FlbT is a flagellar biosynthesis repressor, here from Betaproteobacteria. The site approached by the nanobody spanned helices, strands and loops, mixing hydrophobic side chains with charged and polar ones.

Target sequence, possibly a single domain: MSLKISLKAGERIFVGGAVIQNGPTPCEFLIHNDVPLLREKDILNEDEATSHCRRIQLCVQLMYMDRPNLTGYQKKYAQLVDELLIAAPSTASFVADINHHLAFGEYYHAIKSAKRLVAYEEELIRHAQST

Starting nanobody: QVQLQESGGGLVQAGGSLRLSCAGSGRTFFIRYMAWFRQAPGKEREFVSSIHSFLEEQVYRDSVKGRFTIARDNAANAVYLQMNSLKPEDTAVYYCAALILGRRVAYWGQGTQVTVSS

A model of the two together, with the target as the first chain:
């Protein structure tokens, strides 16, 4: 099944190991086969990974985007998760969801699960500040 | 999009030390490494050191191992090169670089001169 992609002017996209940047006008194209894909709006940059859970999201993202360094990312992920579970045991179910998707090689879904973990962290921070 | 600015170069006696800084700005999700390269007069630009932007794994040219240290400062959004036990053969223009997938340099700084007198 083909996937239709629309890009804004100048928008970047990760497709199958390539980083593609659109030109000065919007475009559309079809992807006819199944490849790894992340839109720029769904990608967390290094300088945006300012919290512990955002660092976990970035780590999962890099497993998908930077396959030659996968072993290094897996080791770092385990470290970050161990630290998180000690500091915030209530995150355990979010971590389990991420681990499930990673175990089945479902990196896009693992990233989505990591985003839910980040949202939960933000809620914990807001709750702690409202007292 | 990414802009790199080096500082900290200068003149130093052999055996001395210098610390180079590279301030980075701009948004990019495809940068994997920050690196230092150098170019002596009449020679090709050569790799000196790199650090993985997330894993912080460090790589060094053999001739500088044990003398040079690359480090990242997240708070300052900066990469440093601490150069100790400097030798005249370390004399070069030092360039900061941002590397993408496949270790291709995507962005270069303007360079900073390091001169080691005997």
């Amino acid at each position: 099944m083909s996937l239709k992609i629309s890009l804004k002017a100048g928008e970047r996209i990760f497709v199958g190991g390539a980083v593609i940047q659109n030109g000065p006008t919007p475009c559309e194209f079809l992807i006819h086969n199944d490849v790894p894909l992340l839109r720029e709006k769904d990608i967390l940059n290094e300088d945006e990974a300012t919290s512990h859970c955002r660092r976990i999201q970035l780590c999962v993202q890099l497993m998908y985007m930077d396959r030659p360094n996968l072993t290094g990312y897996q080791k770092k992920y385990a470290q970050l998760v161990d630290e998180l579970l000690i500091a915030a045991p209530s995150t355990a179910s979010f971590v389990a969801d991420i681990n499930h998707h990673l175990a089945f090689g479902e990196y896009y879904h693992a990233i989505k699960s990591a985003k839910r973990l980040v949202a939960y962290e933000e809620e914990l921070i807001r709750h702690a500040q409202s007292t | 999009q990414v802009q790199l600015q080096e500082s900290g170069g200068g003149l130093v006696q052999a055996g001395g030390s210098l610390r180079l800084s590279c301030a980075g700005s701009g948004r990019t999700f495809f940068i994997r490494y920050m690196a230092w390269f150098r170019q002596a007069p009449g020679k090709e630009r050569e790799f000196v050191s790199s650090i993985h932007s997330f894993l912080e794994e460090q790589v060094y040219r053999d001739s500088v191992k044990g003398r040079f240290t690359i480090a990242r400062d997240n708070a300052a959004n900066a990469v440093y090169l601490q150069m100790n036990s400097l030798k005249p053969e370390d004399t070069a223009v030092y360039y900061c670089a941002a590397l993408i997938l496949g270790r291709r340099v995507a962005y270069w700084g303007q360079g900073t001169q390091v001169t080691v007198s005997s």

Numbering runs sequentially along each chain and follows no antibody scheme. All structures were predicted, and the verdicts on binding were computed from them, not measured.

At the start, the binder's CDR1 reached from target Arg12 and Val19 across to Leu62 and Asn69. CDR2 lay against the target helices bearing Leu58 and Tyr73, and CDR3 met target Asp66. Each mutant was made from, and compared with, the best design so far, called the parent.

## Mutant 1: F30I, R32F

Together, F30I and R32F were predicted to improve binding. In CDR1, Arg32 had rested against target Leu62, whereas Phe32 also reached Glu46 and Leu58, plausibly because a ring suited the leucine surface. Binder Ile30 kept target Val19, gave up Arg12 and gained a backbone hydrogen bond to Asn45, while binder Thr28 bonded to target Asp47. Neither replacement could be credited alone, and both passed into the new parent.

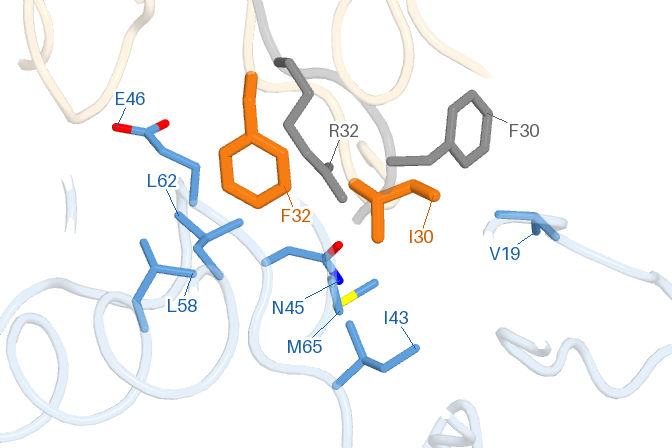
F30I and R32F near target Val19, Asn45, Leu58 and Leu62, with old side chains gray, new ones orange and target residues blue. Here and below, any dashes link polar atoms that lie close in one sampled model; a bond that most other predictions lack is treated as absent in the text.

## Mutant 2: F32K, F54I

The calculation strongly disfavored F32K with F54I. Lys32 abandoned target Glu46, Leu58 and Leu62 for a salt bridge with Asp66. In CDR2, the smaller Ile54 no longer reached target Cys59 or Lys76, and the binder shifted on its site. The new charge pair apparently could not repay the removal of the two rings.

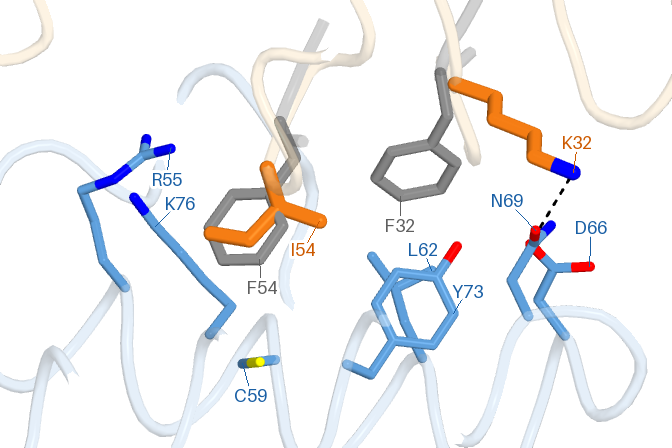
F54I and F32K among target Cys59, Leu62, Asp66 and Lys76.

## Mutant 3: F32R, L101P

Combining F32R with L101P in CDR3 was predicted to diminish binding sharply. Like lysine, Arg32 left the target leucines to pair with Asp66, and the binder again moved. Pro101 lost the leucine's faint contacts with target Phe14, Met65 and Asp66, and may also have constrained the loop. The CDR1 hydrogen bonds to target Asn45 and Asp47 disappeared.

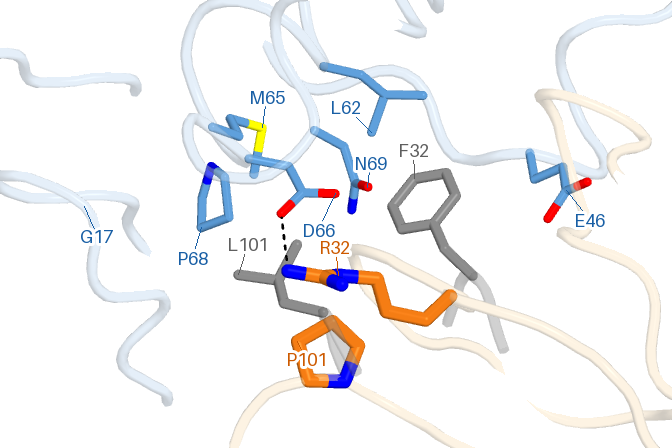
F32R and L101P with target Glu46, Leu62, Met65 and Asp66.

## Mutant 4: Y33R, L55Y

Y33R in CDR1 and L55Y in CDR2 were predicted to impair binding severely. Tyr33 had hydrogen-bonded to target Asn69, but arginine found no lasting partner. Leu55 had fitted against target Gly72 and Tyr73, while the bulkier tyrosine lay against Lys76 instead. Binder Phe32 also lost target Leu58 and Leu62, suggesting that the disturbance spread.

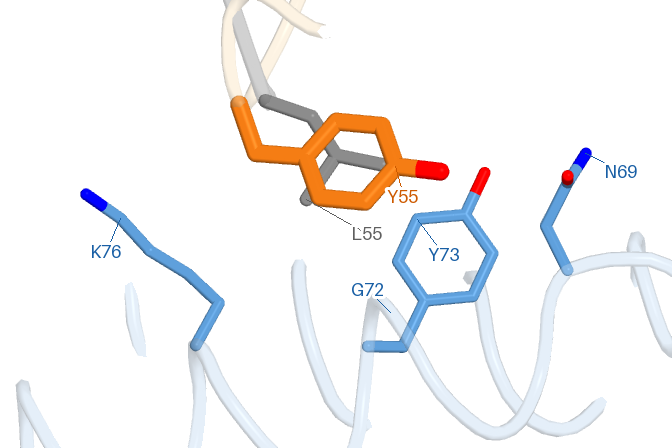
L55Y beside target Asn69, Gly72, Tyr73 and Lys76.

## Mutant 5: Y33S, F54Y, L101F

The mutant carrying Y33S, F54Y and L101F was heavily disfavored by the calculation. Tyr54 added a hydrogen bond to the backbone of target Arg55, and Phe101 settled against target Met65 and Asp66. However, the short Ser33 lost the bond to target Asn69, and binder Thr28 lost its bond to target Asp47. New contacts were thus no guarantee of a better design.

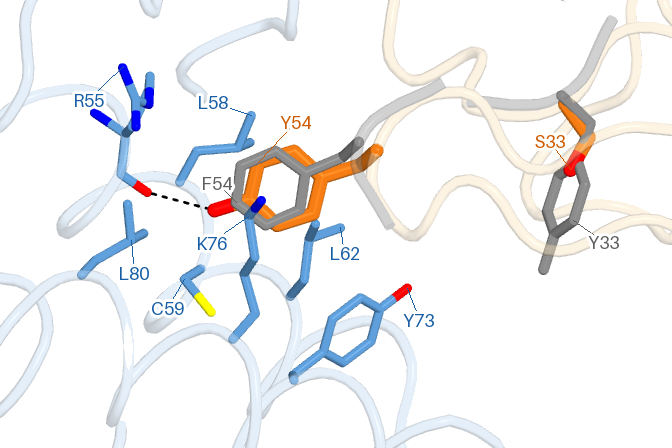
F54Y and Y33S, with target Arg55, Leu58, Cys59 and Tyr73.

## Mutant 6: I31L, R103W

I31L in CDR1 and R103W in CDR3 were predicted to diminish binding. Either side chain at position 31 only grazed target Glu46, and neither at position 103 engaged the target consistently. Apart from a lost hydrogen bond between binder Thr28 and target Asp47, the contacts offered little explanation.

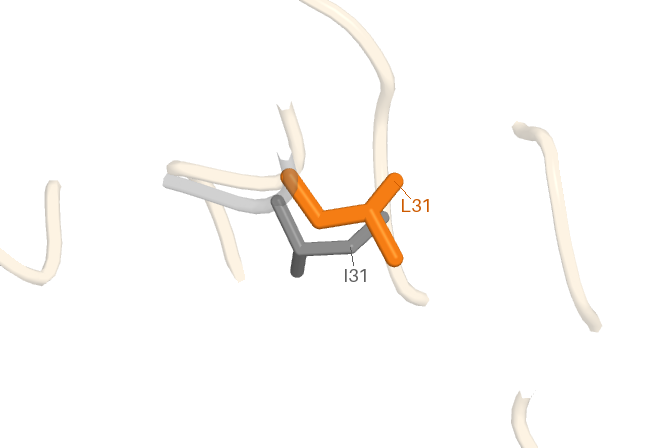
I31L, with no target residue near enough to be drawn.

## Mutant 7: F32I, S53K, L55F

A mutant with F32I, S53K and L55F was strongly disfavored by the calculation. In CDR2, Lys53 added a salt bridge to the serine's contact with target Glu46, and Phe55 extended to target Lys76. Yet Ile32 merely brushed target Leu62, Asp66 and Tyr73, and binder Ile30 lost its backbone bond to target Asn45. Hydrophobicity at position 32 may have been insufficient without the ring's reach.

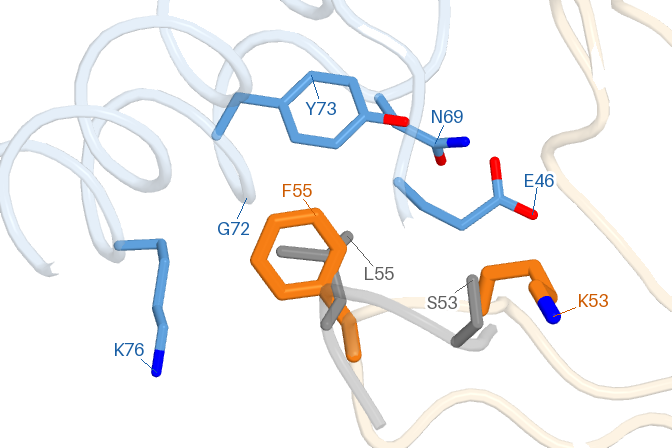
L55F and S53K near target Glu46, Gly72, Tyr73 and Lys76.

## Mutant 8: F29W, F54Y

Enlarging two aromatic side chains, through F29W and F54Y, was predicted to impair binding. In CDR1, Trp29 retained target Arg12, Val19, Glu40 and Ile43 and added Asn45, while Tyr54 again bonded to the backbone of target Arg55. The extra bulk may have displaced neighbors, since CDR1 lost its hydrogen bonds to target Asn45 and Asp47, and Phe32 left target Leu58.

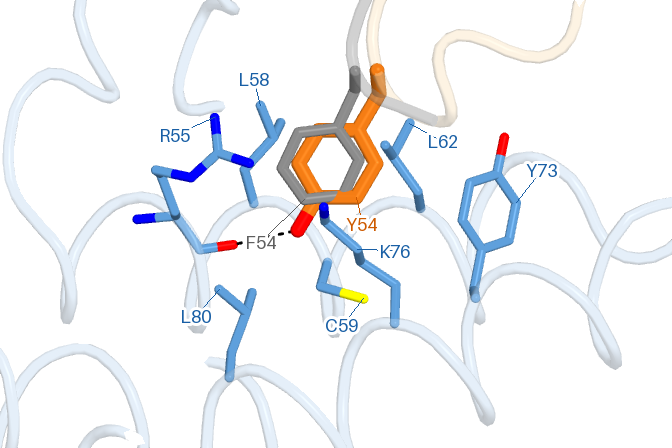
F54Y among target Arg55, Leu58, Cys59, Leu62 and Lys76.

## Mutant 9: F32M, Y33H

F32M with Y33H left predicted binding about the same, and the parent was retained. Met32 kept target Leu62 and exchanged Glu46 and Leu58 for Asp66, while His33 lost the bond to target Asn69. A long, flexible hydrophobe perhaps stood in for the ring, helped by a new salt bridge from binder Arg27 to target Glu48. The Asn69 bond appeared dispensable in this setting.

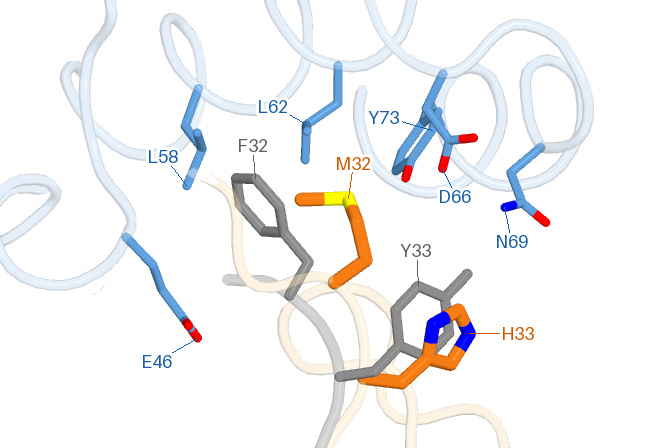
F32M and Y33H beside target Leu58, Leu62, Asp66 and Asn69.

## Mutant 10: I30L, L101T, R104N

I30L, L101T and R104N were jointly predicted to boost binding. Where Ile30 had lain against target Val19, Leu30 also reached Phe14, Ile43 and Met65, keeping the backbone bond to Asn45. Branching farther from the backbone probably suited this hydrophobic patch, although the CDR3 replacements may have contributed as much.

There, Thr101 met target Asp66 more firmly than leucine had, and Asn104 skimmed target Gly17, where arginine had lacked a partner. Binder Tyr33 also gained a hydrogen bond to target Asp66. Although Thr28 lost target Asp47 and Phe54 lost target Tyr73, this mutant became the parent.

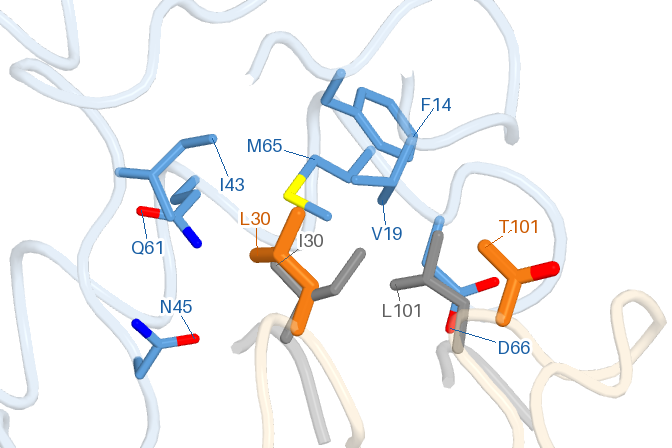
I30L and L101T with target Phe14, Val19, Ile43, Met65 and Asp66.

## Mutant 11: T28F, S53T

The calculation favored T28F with S53T, and both were carried forward. In CDR1, Phe28 made only glancing contact with target Asn45, as threonine had. Ser53 had hydrogen-bonded to target Glu46, whereas Thr53, with its extra methyl group, rested against it. These small differences did not clearly explain the gain.

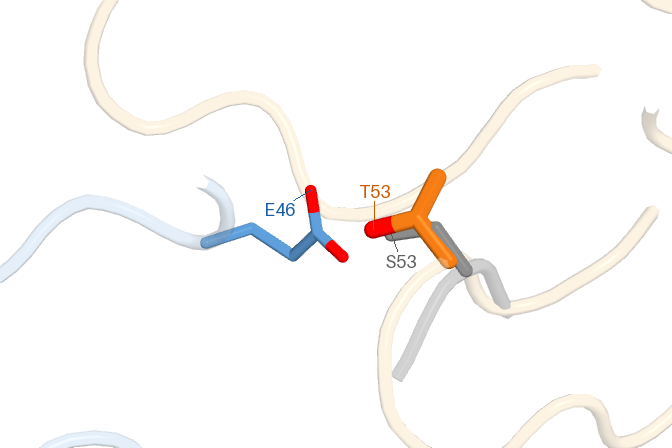
S53T next to target Glu46.

## Mutant 12: L30E, F32P

L30E and F32P were predicted to impair binding greatly. Glu30 lost the whole patch of target Phe14, Val19, Ile43 and Met65, along with the backbone bond to Asn45, consistent with the cost of burying a carboxylate. Pro32 kept target Glu46 and Leu62 but lost Asn45 and Leu58. New contacts from binder Arg27 and Phe29 suggested that CDR1 had rearranged.

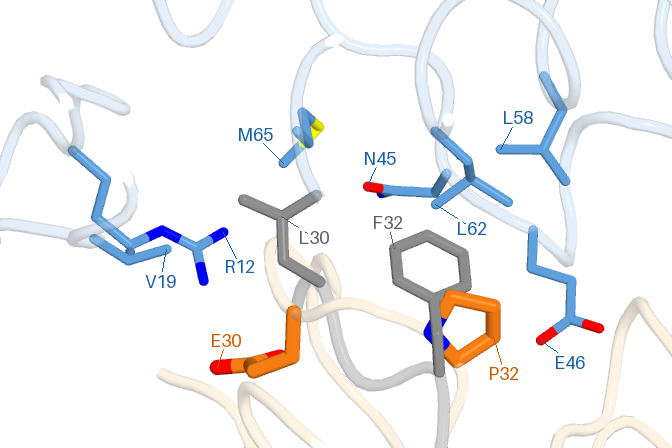
L30E and F32P near target Val19, Asn45, Leu58, Leu62 and Met65.

## Mutant 13: F54Y, L55V, I100L

The replacements F54Y, L55V and I100L were strongly disfavored by the calculation. The shorter Val55 lost target Gly72, and Leu100 in CDR3 kept target Val19 but lost Phe14. Tyr54 preserved the ring's contacts and once more bonded to the backbone of target Arg55. Burying its hydroxyl may have cost more than the bond returned, though F54Y was never tested alone.

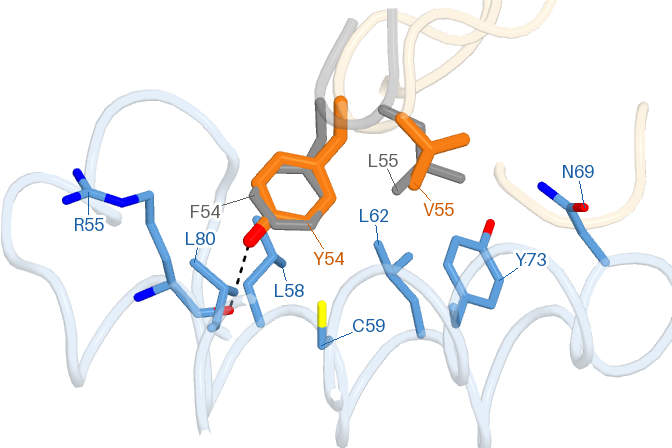
F54Y and L55V among target Arg55, Leu58, Leu62 and Tyr73.

## Mutant 14: F29L, L30V, F32T

Shrinking CDR1 side chains with F29L, L30V and F32T was predicted to diminish binding. Val30 kept the leucine's partners, but Leu29 lost target Val19 and Asn45. Thr32 traded the ring's close fit for fleeting contact with target Leu62, Asp66 and Tyr73. The missing rings therefore seemed the likelier cause.

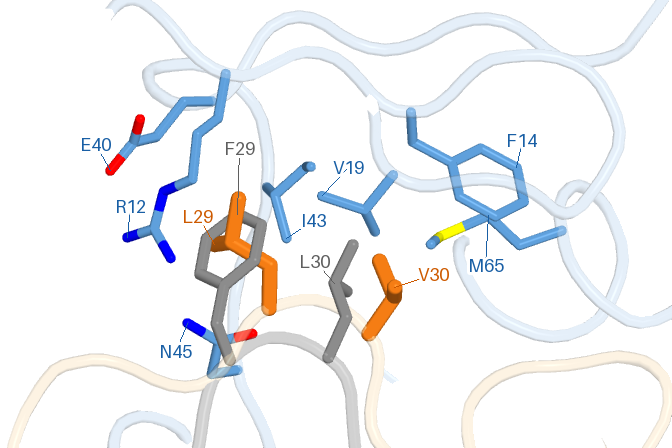
L30V and F29L beside target Arg12, Phe14, Val19 and Ile43.

## Mutant 15: T53Q, R103K

The calculation was essentially indifferent to T53Q with R103K, so the parent stood. Gln53 lay against target Glu46 as threonine had, and Lys103, like arginine, had no regular partner. Both positions seemed tolerant of these polar exchanges.

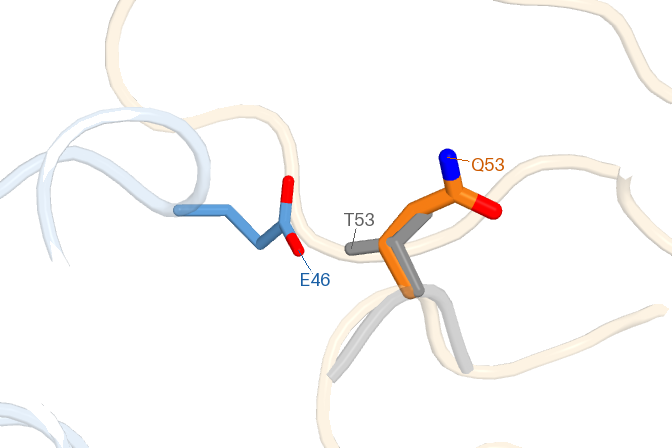
T53Q alongside target Glu46.

## Mutant 16: F28Y, F32K, E57P

F28Y, F32K and E57P were predicted to diminish binding steeply. Tyr28 gained a backbone hydrogen bond to target Asn45, while Pro57 in CDR2 lost the glutamate's marginal contacts with target Asn69 and Gly72. Lys32 again deserted target Leu58 and Leu62 for a salt bridge with Asp66. That recurring exchange made position 32 the leading suspect, without excluding the other replacements.

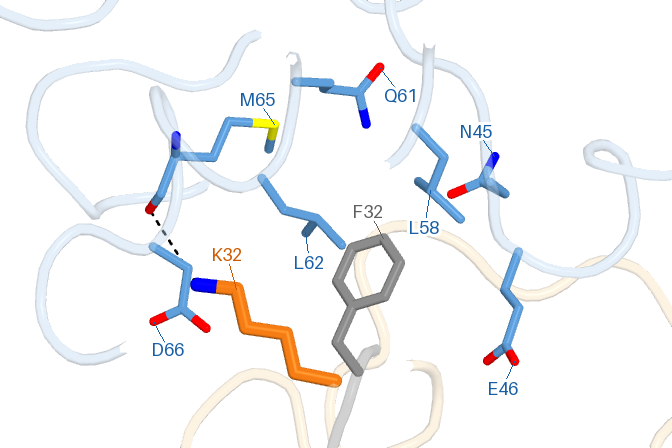
F32K with target Glu46, Leu58, Leu62 and Asp66.

## The design and its site

Mutant 11 was the best overall, and the calculation favored it far above the starting nanobody. It differed from the start by T28F, F30L, R32F, S53T, L101T and R104N.

Final sequence: QVQLQESGGGLVQAGGSLRLSCAGSGRFFLIFYMAWFRQAPGKEREFVSSIHTFLEEQVYRDSVKGRFTIARDNAANAVYLQMNSLKPEDTAVYYCAALITGRNVAYWGQGTQVTVSS

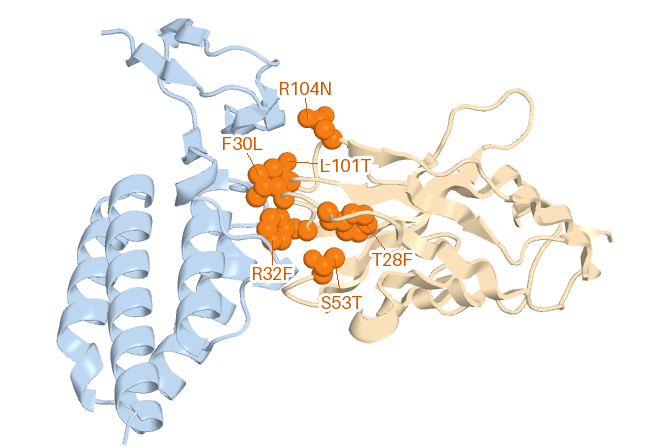
The whole final complex, with the target pale blue, the binder pale orange and side chains that differ from the start as orange spheres.

The predictions favored a binder that covered two hydrophobic areas. Phe29, Leu30 and Ile100 gathered over the target patch around Phe14, Val19, Ile43 and Met65. Phenylalanines at binder positions 32 and 54 shared target Leu58 and Leu62, with binder Leu55 alongside on target Gly72, Tyr73 and Lys76. Methionine was the only alternative to Phe32 found in a mutant that held level.

Polar side chains completed the favored interface. Binder Arg27 paired with target Asp47 and Glu48, while Thr53 and framework Arg72 met target Glu46. Binder His52 bonded to target Tyr73, and binder Tyr33 and Thr101 engaged target Asp66, with the tyrosine also bonding to Asn69.

Because replacements always came in groups, individual preferences remained inferences. With that caution, the predictions argued against charge at binder positions 30 and 32, against short or rigid substitutes for Phe32, and against tyrosine or isoleucine in place of Phe54. They favored keeping well-fitted nonpolar contacts over trading them for an extra salt bridge or hydrogen bond.